The target was a bacterial thioredoxin domain-containing protein.

Target sequence: MACKQSESDTRGGFSPPIGKHMQMVQFELTSLTDNVVLDSKKLEGQVLLVTFFATWCPPCIQEIPTLIALQDFYKEKAFSVVAFSVDEGDPAALYKLIEKYGINYPVLLADLEIARGFGGVSGIPVTFLVNRKGEIVKKYLGYVEHDVLEEEIKQMIPAG

Starting minibinder sequence: EEEEEEEEELEEEIEKLLKEILSKIKSYIKKFKKKEEEVASHYQYYNYHKNNYDKLLIDEKKEAIDSIKKFLRFFDRMVKEEEEEEEEQQ

Computed backbone of the complex, before any changes:
């Protein structure tokens, strides 16, 4: 099976090579949304929409309503959004953002190990889809439309 | 009067920072042989500010300057990490 950087999404996204999927890094980090430690082992068996963002990144902010809607729509269906912030220093801006938008998904502070575990973060926003086996199956560079994400998630969740 | 001069100074600062972003993106592409789609997020960030900064209130322009400086720090750290990763693979 040939492994290659396959098709770009028309909005700047592209898929990892078919047949050679990287396993998502394990982590144990406090979510700023509820100040509870999130252990990645508790996410096993779920489809994950993982995004890297920052409070200072307007295209990232533009995605927040989509992420909230997906989290709410799929919260009982083996799915979660997981957002890693690359903000540095005082998390006050992150807490303000969470409050302002009513963010309903985990927000974690990324470190170098997390970024390397996703193959390096070369730009934001960047979004990864992780299947129920813990494999990273899609990567989108830049802003991604709601319909694109929803269609992919539907295909990954069994029985609708 | 005072506000107009301050606004002009803020816009000049934003324009200077935007030129710096483009210069860094081009240098990054050249150094690592990046394809255009691999840097699309950086151009999205640049285009957002390029197309909107002149519409911002003075306080919003100050926030945009802070935002762009954080982007530049992120960009520099990203480049450094990619340089280190390539060195480790040799």
């Amino acid at each position: 099976m040939a492994c290659k950087q396959s098709e770009s999404d028309t909005r700047g996204g592209f898929s990892p090579p078919i047949g050679k999927h990287m396993q998502m890094v394990q982590f144990e980090l406090t979510s700023l949304t509820d100040n509870v430690v999130l252990d990645s082992k508790k996410l096993e068996g779920q489809v994950l929409l993982v995004t890297f963002f920052a409070t200072w990144c307007p295209p990232c902010i533009q995605e927040i309503p989509t992420l909230i809607a997906l989290q709410d729509f799929y919260k009982e269906k083996a799915f979660s959004v997981v957002a890693f912030s690359v903000d540095e220093g005082d998390p006050a801006a992150l807490y303000k953002l969470i409050e302002k938008y009513g963010i309903n998904y985990p927000v974690l502070l990324a470190d170098l190990e997390i970024a390397r575990g996703f193959g390096g973060v070369s730009g934001i926003p960047v979004t990864f889809l992780v299947n129920r086996k813990g494999e990273i199956v899609k990567k989108y560079l830049g802003y991604v439309e709601h319909d694109v994400l929803e269609e992919e998630i539907k295909q990954m969740i069994p029985a609708g | 009067e005072e506000e107009e001069e301050e606004e002009e100074e803020l816009e000049e600062e934003i324009e200077k920072l935007l030129k710096e972003i483009l210069s860094k993106i081009k240098s990054y592409i050249k150094k690592f042989k990046k394809k255009e789609e691999e840097v699309a997020s950086h151009y999205q960030y640049y285009n957002y500010h390029k197309n909107n900064y002149d519409k911002l209130l003075i306080d919003e322009k100050k926030e945009a300057i802070d935002s762009i400086k954080k982007f530049l720090r992120f960009f520099d750290r990203m480049v450094k990490e990619e340089e280190e990763e390539e060195e480790e693979q040799q």

All structures and all effects of mutation described here were computed predictions rather than measurements.

## Mutant 1: Y28F, E37Q, M78F

Each binder helix received one mutation. Y28, in helix 1, had grazed target S122; E37, in helix 2, had brushed target G12, F14 and L141; and M78, in helix 3, had rested against target S122. The predicted grip on the target loosened sharply, and the starting design remained the incumbent, the best so far.

F78 reached target V121 as well as S122, and helix 2 gained contacts, but F28 made no steady contact and binder R73 lost its salt bridge to target E88. The added packing brought no net benefit, and no single mutation could be blamed.

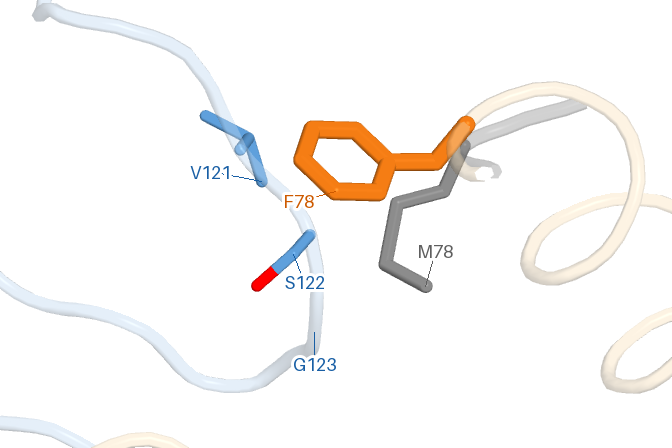
M78F is shown with the old side chain in gray, the new one in orange, and target V121, S122 and G123 in blue. Here and below, any dashes link polar atoms that lie close in one sampled model; a bond that most other predictions lack is treated as absent in the text.

## Mutant 2: Q44L, Y48W, F74R

In helix 2, Q44 had lain against target G142 and hydrogen-bonded to the backbone of target Y143, while Y48 touched target P58. In helix 3, F74 had nestled among target W56, V86, V121 and G123. With all three replaced, binding was expected to fall far below the incumbent's.

No reliable binding arrangement emerged. A leucine side chain cannot make glutamine's hydrogen bond, and arginine brings charge to a largely nonpolar patch, so either could have contributed.

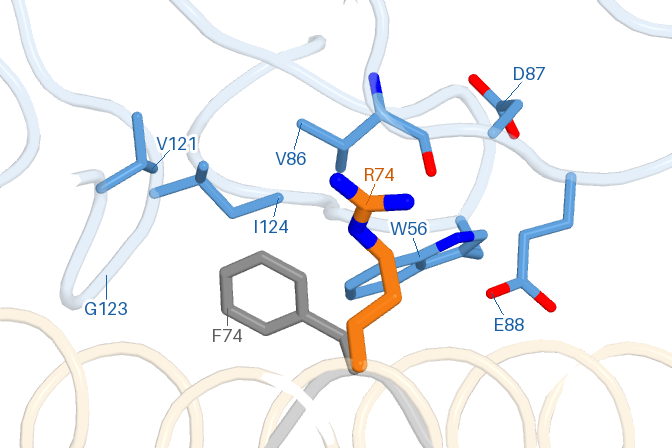
F74R is overlaid on the incumbent's pose near target W56, V86, V121 and G123.

## Mutant 3: E82Y

E82Y replaced a helix 3 glutamate that had only skimmed target S122. The modeled complex suggested much looser binding than the incumbent's.

Y82 found no lasting partner, while binder H42 gained a contact with target G123. These small shifts did not explain so large a decline.

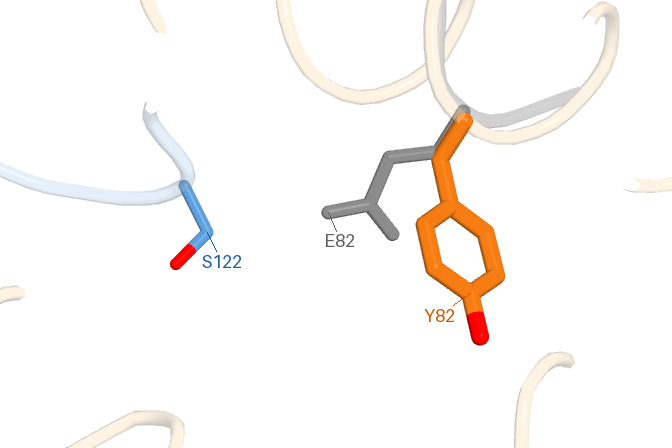
E82Y is shown with target S122.

## Mutant 4: E38D, R73V, E81K

Binder E38, in helix 2, had lightly touched target S122 and L141. In helix 3, R73 had formed a salt bridge with target E88, and E81 had leaned on target L112. The predicted consequence of mutating them together was far worse binding.

The binder's placement became uncertain. Removing one charge and reversing another may have upset the electrostatic match of helix 3, but the effects were not separated.

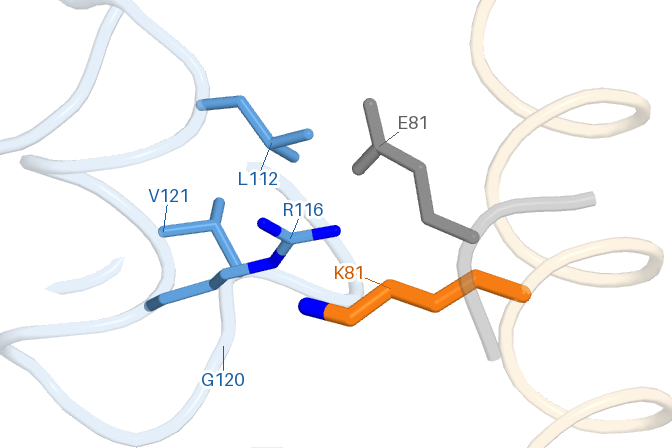
E81K is shown near target L112, R116, G120 and V121.

## Mutant 5: Y28W, F74Q, R77P

Binder Y28 had grazed target S122, F74 had occupied the patch around target W56 and V86, and R77 had lain against target E88 in a salt bridge. According to the prediction, this mutant probably bound much less strongly than the incumbent.

The complex could not be modeled with confidence. Glutamine offers less nonpolar surface than phenylalanine, and proline both removes the charge and tends to disrupt a helix, making either a plausible cause.

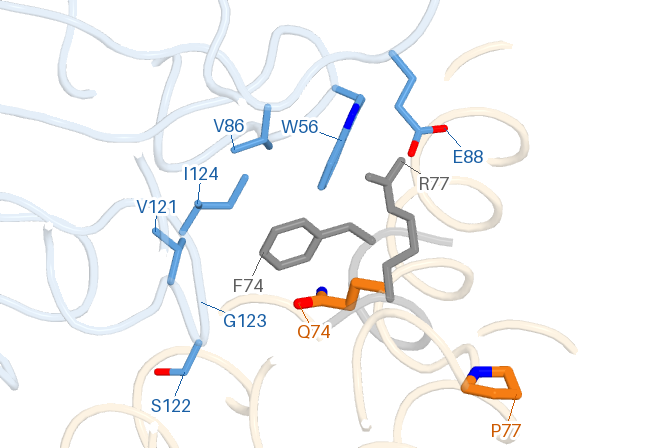
F74Q and R77P are overlaid on the incumbent's pose beside target W56, V86 and E88.

## Mutant 6: F74L, E81S, E88S

All three mutations lay in helix 3. F74 had covered the patch beside target W56, E81 had touched target L112, and the binder's own E88 had lacked a steady partner. The computed grip loosened greatly relative to the incumbent's.

No dependable pose was found. Leucine is nonpolar but smaller than phenylalanine and has no flat ring, so it may have fitted poorly, although the two serines could also have mattered.

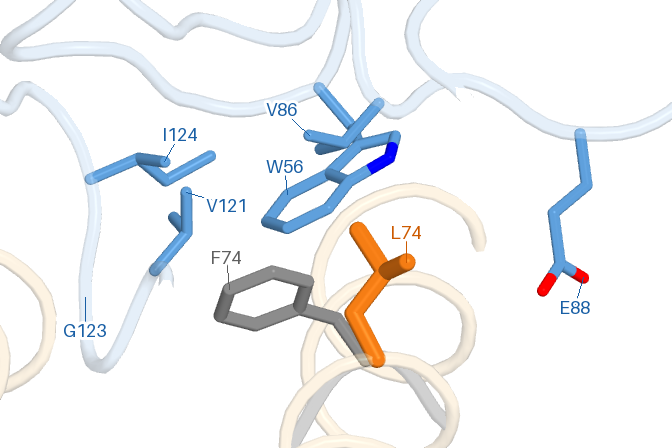
F74L is superimposed on the incumbent's pose among target W56, V86, V121 and G123.

## Mutant 7: E38R

E38R reversed the charge of a helix 2 residue in glancing contact with target S122 and L141. Once this change was made, binding was expected to decrease steeply from the incumbent's level.

R38 settled against target S122, a closer contact that did not account for the loss. Positive charge is generally unfavorable near the start of a helix, which offered one possible reason.

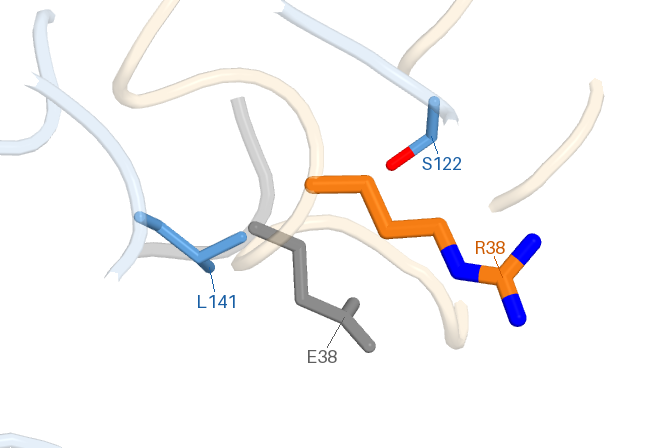
E38R is shown with target S122 and L141.

## Mutant 8: Y28M, E37R, F74R

Binder Y28 had been marginally in touch with target S122, and E37 with target G12, F14 and L141, whereas F74 had sat against the target's nonpolar patch. Modeling suggested that the three mutations made binding far looser than the incumbent's.

The new contacts could not be assigned reliably. F74R was shared with mutant 2 and thus came under suspicion, though it had again been accompanied by other changes.

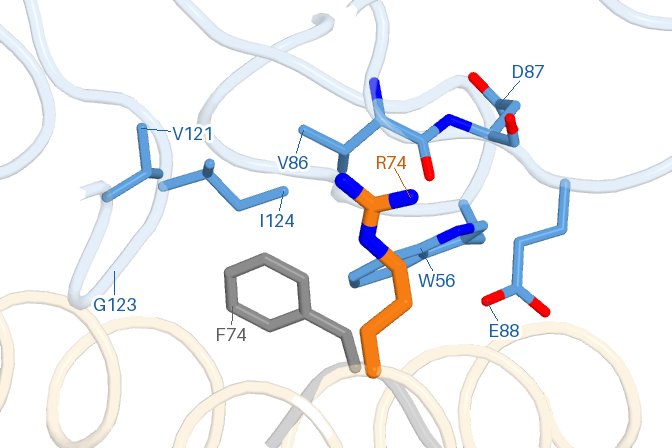
F74R is laid onto the incumbent's pose near target W56, V86, E88 and V121.

## Mutant 9: Y45A, Y48R, M78W

Binder Y45 had covered target W56, C57 and P58, with Y48 also on that proline and M78 on target S122. For this combination, predicted binding worsened severely against the incumbent.

The binder had no well-defined position. Losing both tyrosines plausibly stripped helix 2 of its aromatic cover for the target proline, although the bulk of W78 may have contributed.

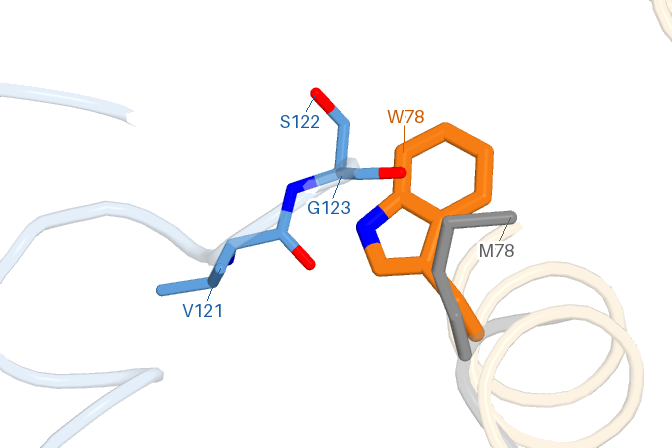
M78W is shown beside target V121, S122 and G123.

## Mutant 10: F74R

F74R alone replaced the binder ring that had contacted target W56, V86, V121 and G123. The mutant was predicted to bind far less strongly than the incumbent.

It yielded no trustworthy pose, showing that this mutation sufficed for a large decline. Arginine's charged group is costly to withdraw from water, and this mostly nonpolar patch probably offered little in return.

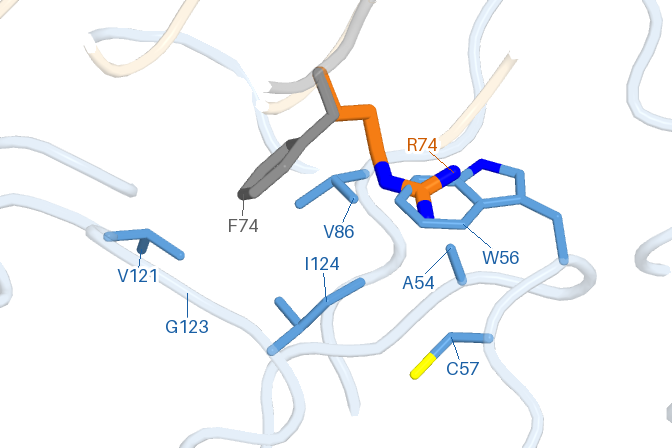
F74R is overlaid on the incumbent's pose among target W56, C57, V86, V121 and I124.

## Mutant 11: R77I

R77I removed the helix 3 arginine that had both rested on target E88 and paired with its charge. The predicted grip became much looser than the incumbent's.

The docking geometry was left unresolved. Short, branched and uncharged, isoleucine cannot form a salt bridge, which suggested that this position needed arginine's reach or charge.

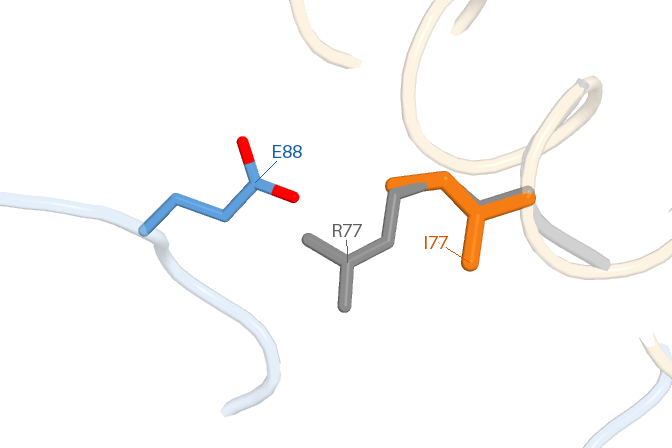
R77I is superimposed on the incumbent's pose beside target E88.

## Mutant 12: E38D, H42N, F74W

In helix 2, E38 had brushed target S122 and L141, and H42 had hydrogen-bonded to that serine's backbone. Binder F74 had met target W56, V86, V121 and G123. With these mutations, binding was expected to increase, and the mutant became the incumbent, carrying all three forward.

D38 kept the light contacts and N42 the hydrogen bond. W74 lay against target W56, V86, S122 and G123, and binder S41 gained target I124. The larger ring may have filled the patch better, but its contribution was not isolated. Binder R73 lost its salt bridge to target E88, so that pairing appeared dispensable.

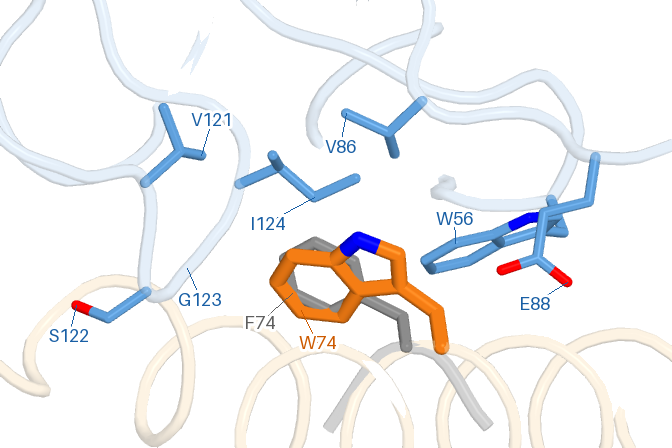
F74W is shown among target W56, V86, S122 and G123.

## Mutant 13: S67N

S67N lengthened a small polar side chain in helix 3 that had rested on target W56. The modeled complex suggested tighter binding than the incumbent's, and S67N was kept.

N67 still touched target W56, while binder W74 gained contact with target V121. Asparagine may have adjusted how the helix sat, improving the fit two turns away.

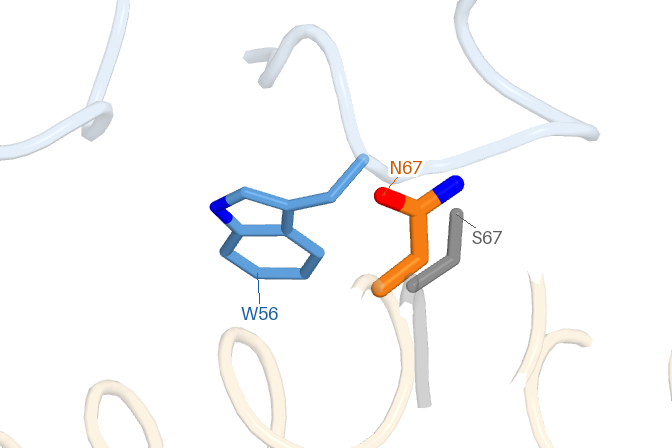
S67N is shown against target W56.

## Mutant 14: K35R, E37P, A40Y

K35, in a binder loop, had made no steady target contact, while E37 and A40, in helix 2, had grazed target L141. Under these mutations, predicted binding held about level, and the incumbent was retained.

P37 met target F14, and Y40 spread over target F14, L141 and G142, but binder W74 lost target V121. Gains at the edge may have been offset at the center, or may simply have been worth little.

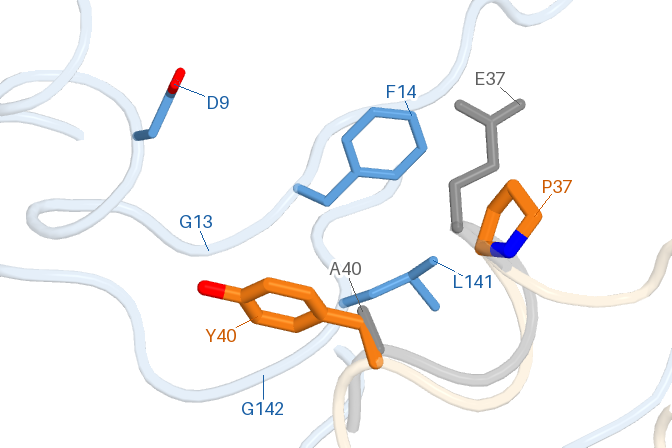
A40Y and E37P are shown near target F14, L141 and G142.

## Mutant 15: K70M

K70M removed the charge from a helix 3 residue that had lain against target W56. By the prediction, this mutant probably bound much more weakly than the incumbent.

No convincing arrangement was obtained. Lysine can offer an aromatic ring both a hydrocarbon chain and a positive charge, so the charge, which methionine lacks, may have mattered here.

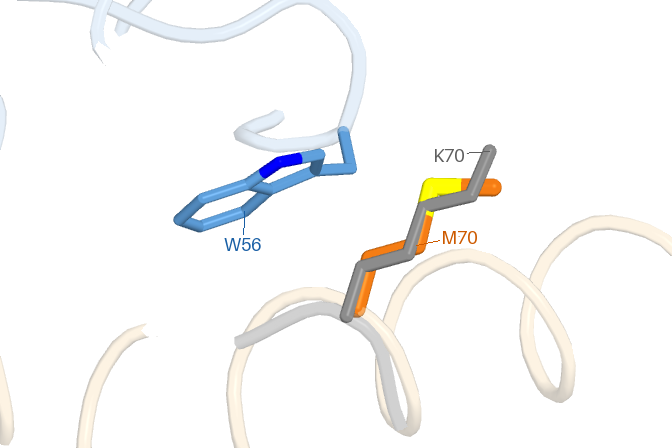
K70M is shown beside target W56.

## Mutant 16: V39A, L56F, W74F

Binder V39, in helix 2, and L56, in a loop, had lacked steady target contacts, whereas W74 had touched target W56, V86, V121, S122 and G123. The modeled grip slackened drastically compared with the incumbent's.

The pose was uncertain. The result was consistent with a preference for tryptophan at position 74, but the other two mutations might have disturbed the binder's own fold.

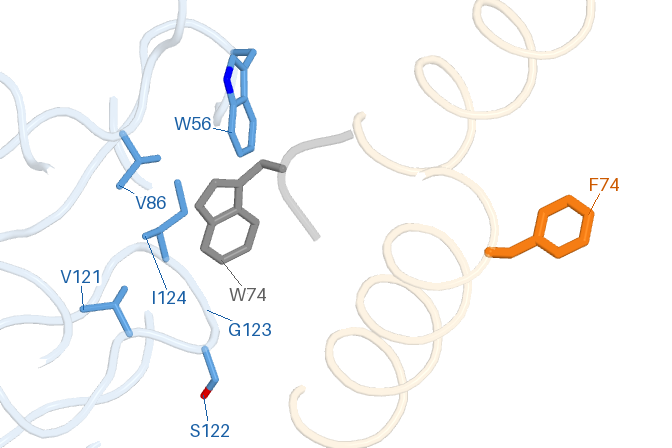
W74F is overlaid on the incumbent's pose among target W56, V86, V121, S122 and G123.

## Mutant 17: Y48R

Y48R replaced the helix 2 tyrosine that had rested on target P58. With this change, binding was expected to decrease relative to the incumbent, which stayed in place.

R48 touched target P58 and P59 and hydrogen-bonded to target Q62, while binder W74 lost target V121. Aromatic rings pair well with proline, and the new polar contact probably did not repay the loss of that pairing and the altered fit elsewhere.

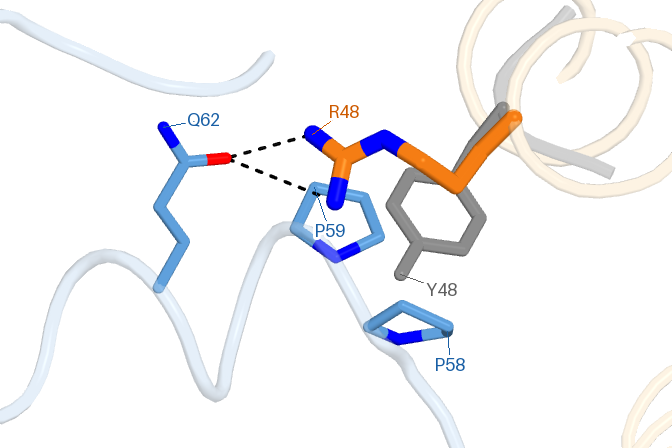
Y48R is shown with target P58, P59 and Q62.

## What the predictions favored

The best design overall was mutant 13, which carried E38D, H42N, S67N and F74W. Its interface was modeled with confidence, and it was predicted to bind better than the starting design.

Final sequence: EEEEEEEEELEEEIEKLLKEILSKIKSYIKKFKKKEEDVASNYQYYNYHKNNYDKLLIDEKKEAIDNIKKFLRWFDRMVKEEEEEEEEQQ

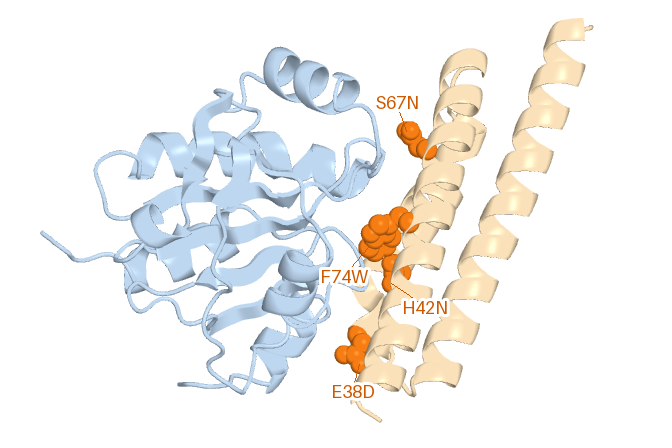
The final complex is shown with the target in pale blue, the binder in pale orange, and the side chains changed by E38D, H42N, S67N and F74W as orange spheres.

The predictions favored a binder that surrounded target W56, here with Y45, N67, K70, F71 and W74. Position 74 was best served by a large aromatic side chain, while single mutations supported asparagine over serine at 67 and lysine over methionine at 70. On helix 2, tyrosines at 45 and 48 covered target P58, and the amides N42 and Q44 hydrogen-bonded to the target backbone at S122 and Y143.

Complementary charges bordered this center. Binder R77 paired with target E88, and binder E85 and E88 with target R116, although only R77 was tested alone. The mutations to avoid on their own evidence were F74R, R77I, K70M, E38R, E82Y and, less severely, Y48R. Extra contacts at the rim were no guarantee of better predicted binding, and the favored designs preserved both the aromatic center and the salt bridge from binder R77.